Student: What is the target, and where is its site?

Tutor: It is a putative glycerol-3-phosphate cytidylyltransferase. The site spans helices, strands and loops, mixing hydrophobic and acidic side chains.

Student: The target sequence is: MKIGITFGVFDLLHAGHIMMLEEAKRNCDYLIVGLNTDPSEVFPEKNKPTQTIVERYIQLEGCRYVDEIVPYTSEQDLADIIQGMPIDIRIIGEEYRDKDFTGRQYCVDKGIEIYYNKRTHRFSSSGLRKVVAEKESDK

The starting minibinder is: MSYAERAEEKMERSLELFERFFERRLRSSSSSGGGDDNTRRFFARMFPRQISLFEDLIEELEEMEEEEEQ

Modelled complex:
């Protein structure tokens, strides 16, 4: 059984998130999602999620590609999950290919595969927010 | 079954996965004494933290369900 993991906030769950999770699930037999409780608690410059942790949990639990959800808050929590579970593959966005990120070296050192999700679709939370704002201003 | 009850079952499954991996690492590191100490220290710190995060999530789900049921 190949165990994969991906991490994120999954705020305002949209088609782009689902396509990314479907791509992740194609690379493993069991997909664990690390769900960030609130990135603004660790990085004050980041926005607090629009949805509560409960809303984001329920949305992910309803996604057929997600087999397990594990909460985390800090970058240390993220590193601990990677080291404390029998992970075979780490799935992360393509934009991180040329960046350092938490747990990267551990994955390299332990032979955990790193798969970079593609972002070739037009769906995004920012795009959704813009469309909503435009429709509200047209009222 | 409520969302809180399902989340509790998932927490139990997740902790079982962590525990089985802990046991596996102890067996593989038994030929290296330093590895055993590091493995034990890591999981001794990690388990309580993960349990706390799961308990917070379950509590929030229970609060939501109590508000819905009123």

Tutor: All structures and binding outcomes here are computed, not measured. Edits are always to the binder, and each mutant is built from and compared with the running best, initially this starting design.

Student: What about Gln50 to Ser? The glutamine rests against target Ile81.

Tutor: Predicted binding is much weaker. No reliable pose emerges; serine is probably too short to cover Ile81.

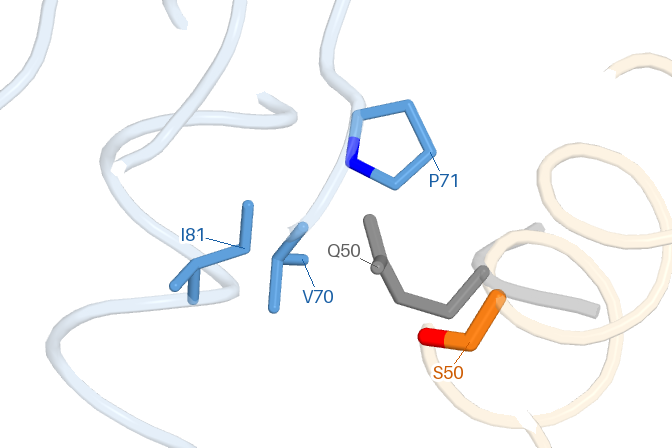
Gln50 to Ser on the earlier pose, near target Val70, Pro71 and Ile81, with the old side chain gray, the new orange and the target's residues blue. In every panel, a dashed line is a polar contact in that particular model; only those that persist from model to model count as bonds in the text.

Student: Arg45 to Tyr with Phe54 to Leu? The arginine pairs with target Asp80, and the ring meets target Val70 and Pro71.

Tutor: This is expected to reduce affinity sharply. The binder's placement becomes uncertain, and either the missing charge or the smaller hydrophobe could be responsible.

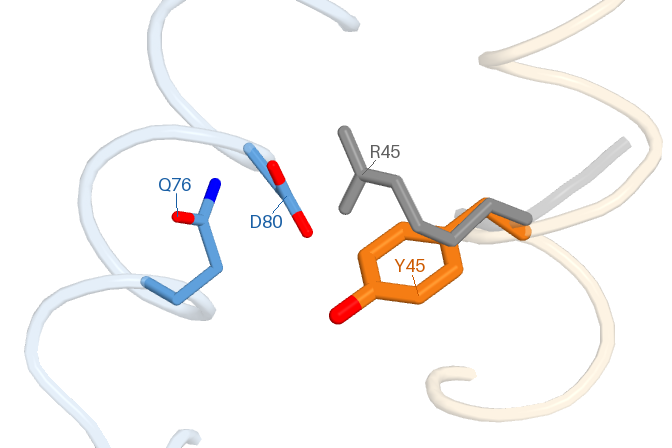
Arg45 to Tyr on the earlier pose, with target Gln76 and Asp80.

Student: Leu61 to Tyr? The leucine nestles among target Val54, Tyr57 and Ile58.

Tutor: Predicted binding is far weaker, with no dependable pose. A large, polar-tipped ring may fit this hydrophobic patch poorly.

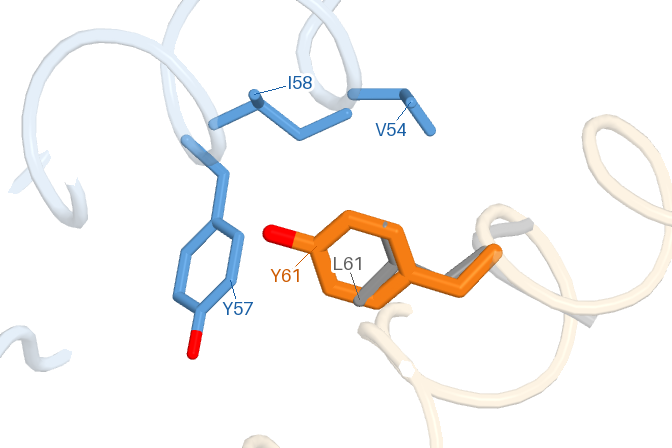
Leu61 to Tyr on the earlier pose, with target Val54, Tyr57 and Ile58.

Student: Phe18 to Asp with Leu53 to Phe? Phe18 covers target Ile81, Gly84 and Met85, while Leu53 touches target Pro71.

Tutor: Expected affinity falls steeply. The binder shifts, and Phe53 meets target Thr37, Ile53, Tyr57 and Pro71. Asp18 lies near target Glu68, whose hydrogen bond with binder Ser14 disappears. Charge repulsion is plausible, but neither edit is isolated.

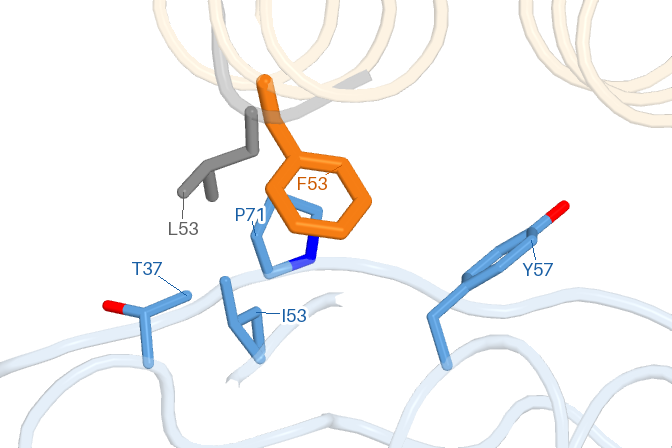
Leu53 to Phe, with the old binder laid onto the new pose, beside target Thr37, Ile53, Tyr57 and Pro71.

Student: Ser14 to Ala with Leu57 to Gln? The serine hydrogen-bonds to target Glu68, and the leucine leans on target Tyr57.

Tutor: The pair is expected to reduce affinity greatly. The pose is unresolved; losing the hydroxyl or making a hydrophobic contact polar might explain it.

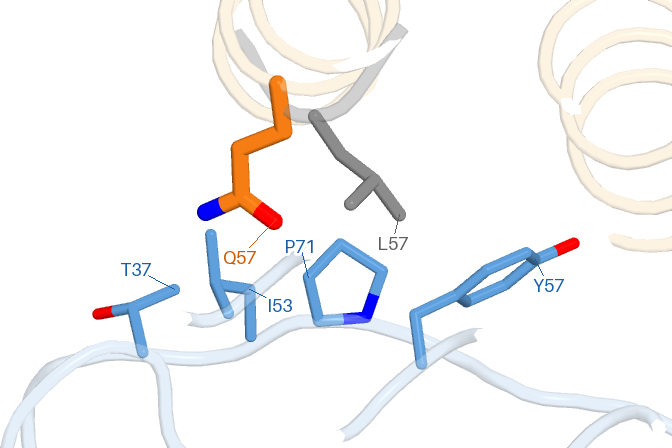
Leu57 to Gln on the earlier pose, near target Thr37, Ile53, Tyr57 and Pro71.

Student: Phe18 to Tyr with Glu60 to Val? Phe18 lies over target Ile81, Gly84 and Met85, and Glu60 against target Val54.

Tutor: Predicted binding is much weaker, and no clear arrangement appears. The hydroxyl may be awkward to bury, or valine may unsettle the helix.

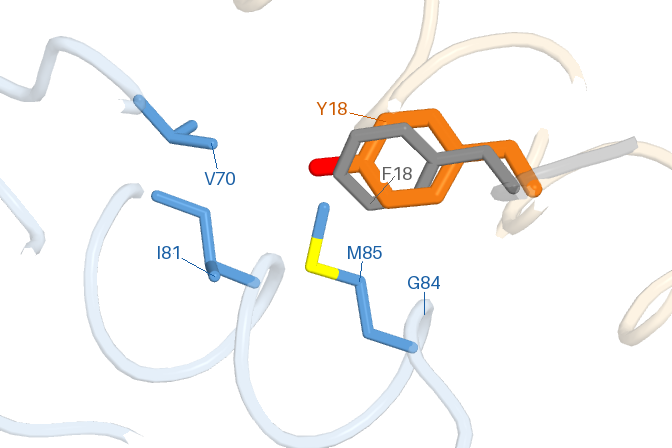
Phe18 to Tyr on the earlier pose, with target Val70, Ile81, Gly84 and Met85.

Student: Phe43 to Ser? Its ring sits against target Gly84.

Tutor: Predicted binding is weaker. Serine makes no lasting target contact. Glycine leaves its backbone exposed, and covering it likely takes a large side chain.

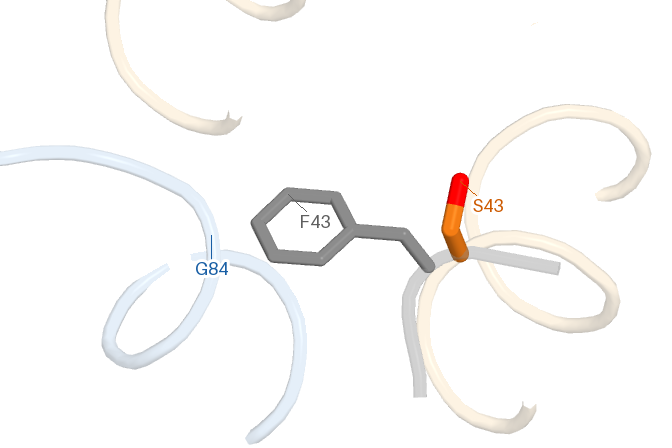
Phe43 to Ser beside target Gly84.

Student: Phe21 to Tyr with Arg25 to Val? Phe21 spans target Gln83 through Pro86, and Arg25 hydrogen-bonds to the Gln83 backbone.

Tutor: A large drop in affinity is predicted, without a trustworthy pose. Valine's side chain cannot make that bond, though tyrosine's hydroxyl could also interfere.

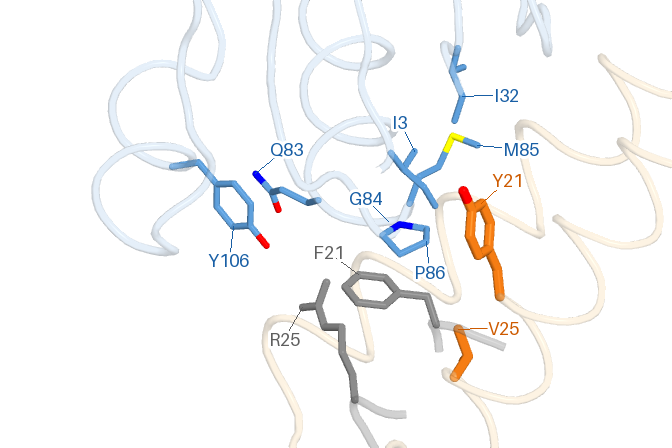
Phe21 to Tyr and Arg25 to Val, near target Gln83, Gly84, Met85 and Pro86.

Student: Arg24 to Tyr with Leu61 to Tyr? Arg24 only grazes target Pro86; Leu61 meets target Val54, Tyr57 and Ile58.

Tutor: Predicted binding is far weaker. Tyr24 finds no steady partner, and Tyr61 keeps Val54 and Ile58 but loses Tyr57. Binder Tyr3, Ala7 and Leu17 also lose contacts. Since Tyr61 is unfavorable alone, it may well suffice here.

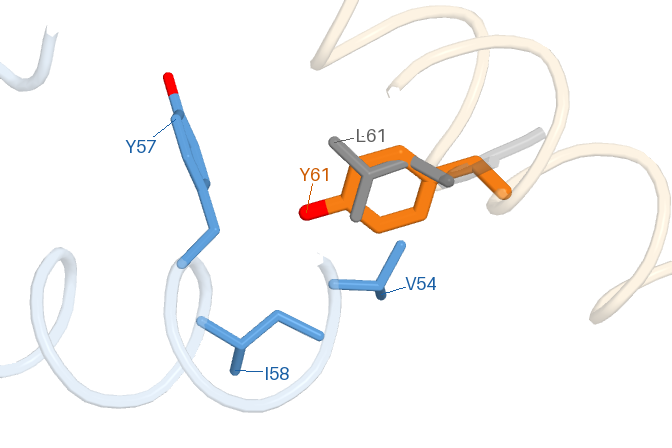
Leu61 to Tyr with target Val54, Tyr57 and Ile58.

Student: Arg49 to Gln with Leu53 to Ile? Arg49 forms a salt bridge with target Asp77, and Leu53 touches target Pro71.

Tutor: Together they are expected to reduce affinity considerably. The docking is uncertain; the lost charge and isoleucine's different branching are both candidates.

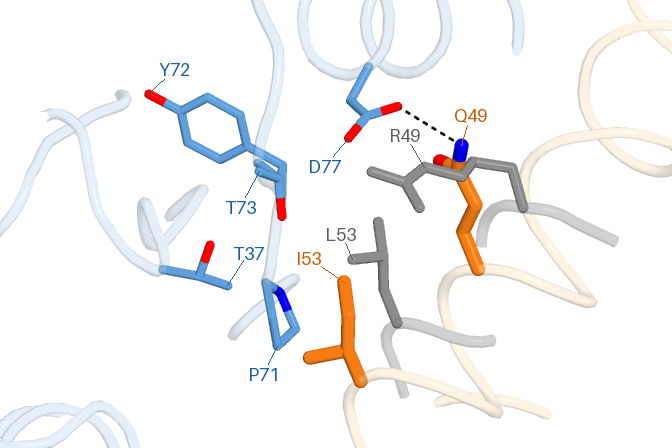
Arg49 to Gln and Leu53 to Ile, near target Pro71, Tyr72 and Asp77.

Student: Leu53 to Gly alone, at that same Pro71 contact?

Tutor: Predicted binding is much weaker, with no settled pose. Glycine removes the side chain and tends to loosen helices, and both effects may matter.

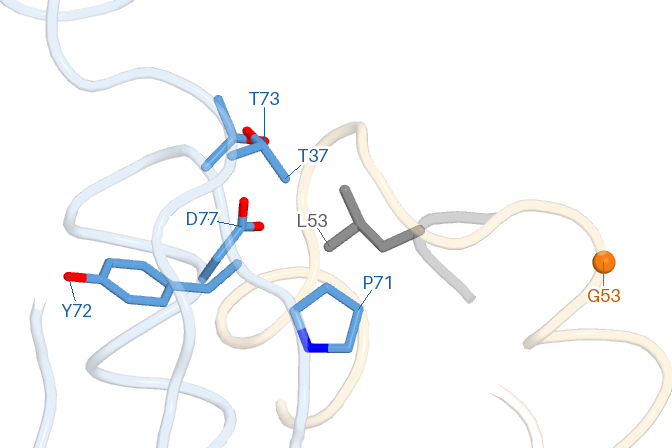
Leu53 to Gly on the earlier pose, near target Pro71, Tyr72 and Thr73.

Student: Leu53 to Phe with Leu57 to Glu? These leucines contact target Pro71 and Tyr57, respectively.

Tutor: Expected affinity drops substantially, and no convincing complex forms. The ring could crowd the interface, or the acid could be costly to bury.

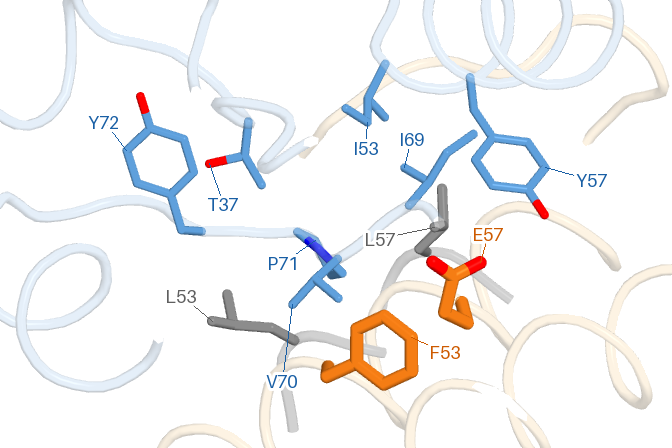
Leu53 to Phe and Leu57 to Glu on the earlier pose, near target Ile53, Tyr57 and Pro71.

Student: Leu17 to Met with Gln50 to Ile? Leu17 touches target Met85, and Gln50 target Ile81.

Tutor: Predicted binding is much stronger, making this mutant the running best. Met17 keeps Met85 and reaches target Ile32, while Ile50 lies against Ile81. Binder Lys10 trades its salt bridge with target Glu61 for contact with target Tyr57 and Glu68. Longer reach and a better hydrophobic match may both help, but the credit cannot be divided.

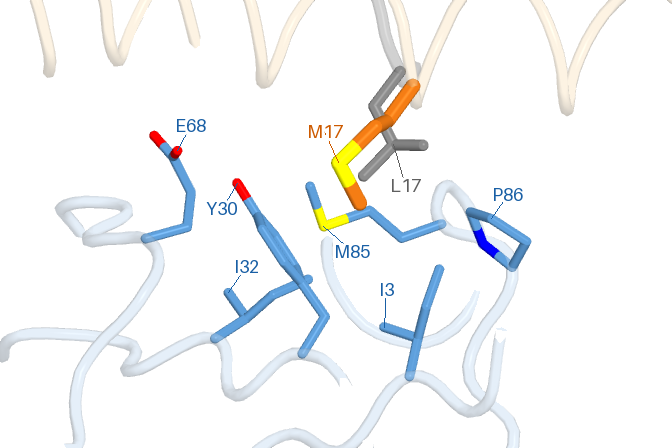
Leu17 to Met, near target Ile32, Met85 and Pro86.

Student: With both carried forward, what about Met46 to Leu? The methionine lies across target Asp80 and Gly84.

Tutor: It is expected to reduce affinity markedly. Leucine touches Asp80 and target Ile81 but leaves Gly84, and binder Met17 loses target Ile32. Methionine's slender, flexible chain probably follows this surface better.

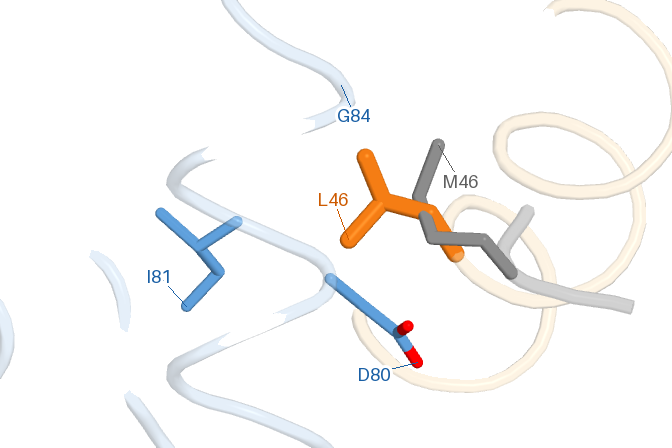
Met46 to Leu with target Asp80, Ile81 and Gly84.

Student: Lys10 to Arg? The lysine now contacts target Tyr57, Glu68 and Ile69.

Tutor: This is expected to enhance affinity, and it joins the running best. Arginine keeps those contacts, hydrogen-bonds to Tyr57 and forms salt bridges with target Glu61 and Glu68. Its broad guanidinium group likely engages these partners together, outweighing some packing lost elsewhere.

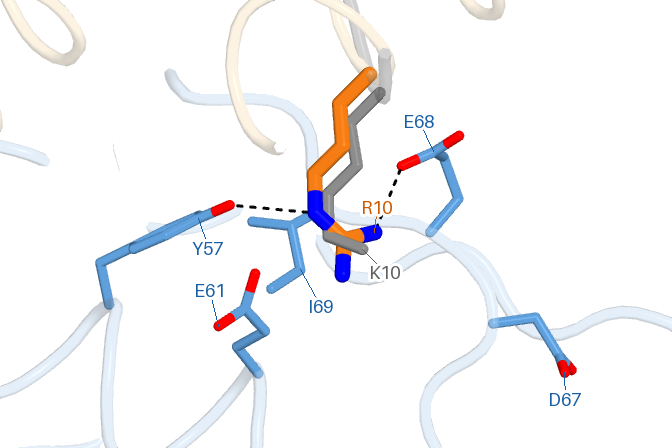
Lys10 to Arg among target Tyr57, Glu61, Glu68 and Ile69.

Student: Leu57 to Ile? The leucine rests on target Tyr57.

Tutor: Predicted binding is far weaker. Isoleucine touches target Ile53, Tyr57 and Pro71, but binder Met17 loses target Met85 and binder Met64 loses target Val54. The local contacts don't explain the drop; branching near the backbone might disturb the helix's fit.

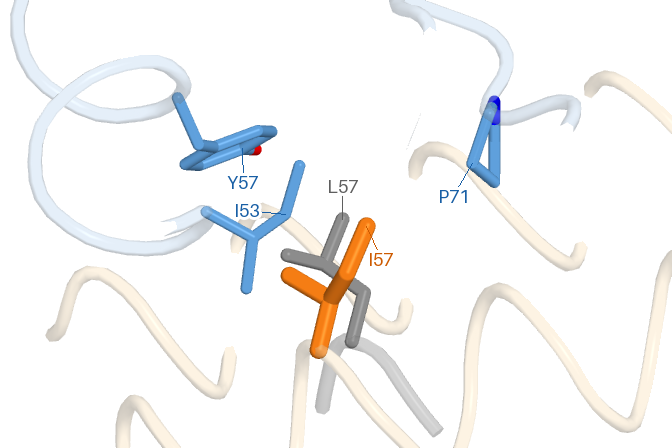
Leu57 to Ile with target Ile53, Tyr57 and Pro71.

Student: Which design is best overall?

Tutor: The one combining Lys10 to Arg, Leu17 to Met and Gln50 to Ile. Its modelled interface is confident, and its predicted binding is much stronger than the starting design's.

Its sequence is: MSYAERAEERMERSLEMFERFFERRLRSSSSSGGGDDNTRRFFARMFPRIISLFEDLIEELEEMEEEEEQ

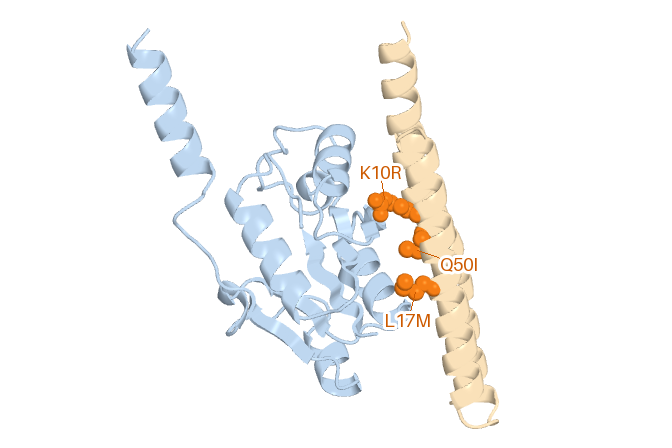
The final complex, with the target pale blue, the binder pale orange and the changed side chains as orange spheres.

Student: What does this target want from a binder?

Tutor: The predictions favor a closely fitted hydrophobic face edged with arginines. Around target Gly84 and Met85, that means phenylalanines at binder positions 18, 21 and 43 and methionines at 17 and 46. Binder Ile50 covers target Ile81, Leu53 and Phe54 meet target Pro71, and Leu57 and Leu61 flank target Tyr57.

At the edge, binder Arg10 engages target Glu61 and Glu68, Arg45 and Arg49 pair with target Asp80 and Asp77, and Arg25 bonds to the target's Gln83 backbone. Support is less direct for binder positions 17, 18, 21, 25, 45, 49 and 54, and for isoleucine at 50, since those edits come only in pairs.

The predictions argue against shrinking binder positions 43, 50 or 53, placing tyrosine at 61, and probably putting acids on the hydrophobic face. Shape matters too: even leucine at 46 or isoleucine at 57 is expected to reduce affinity sharply.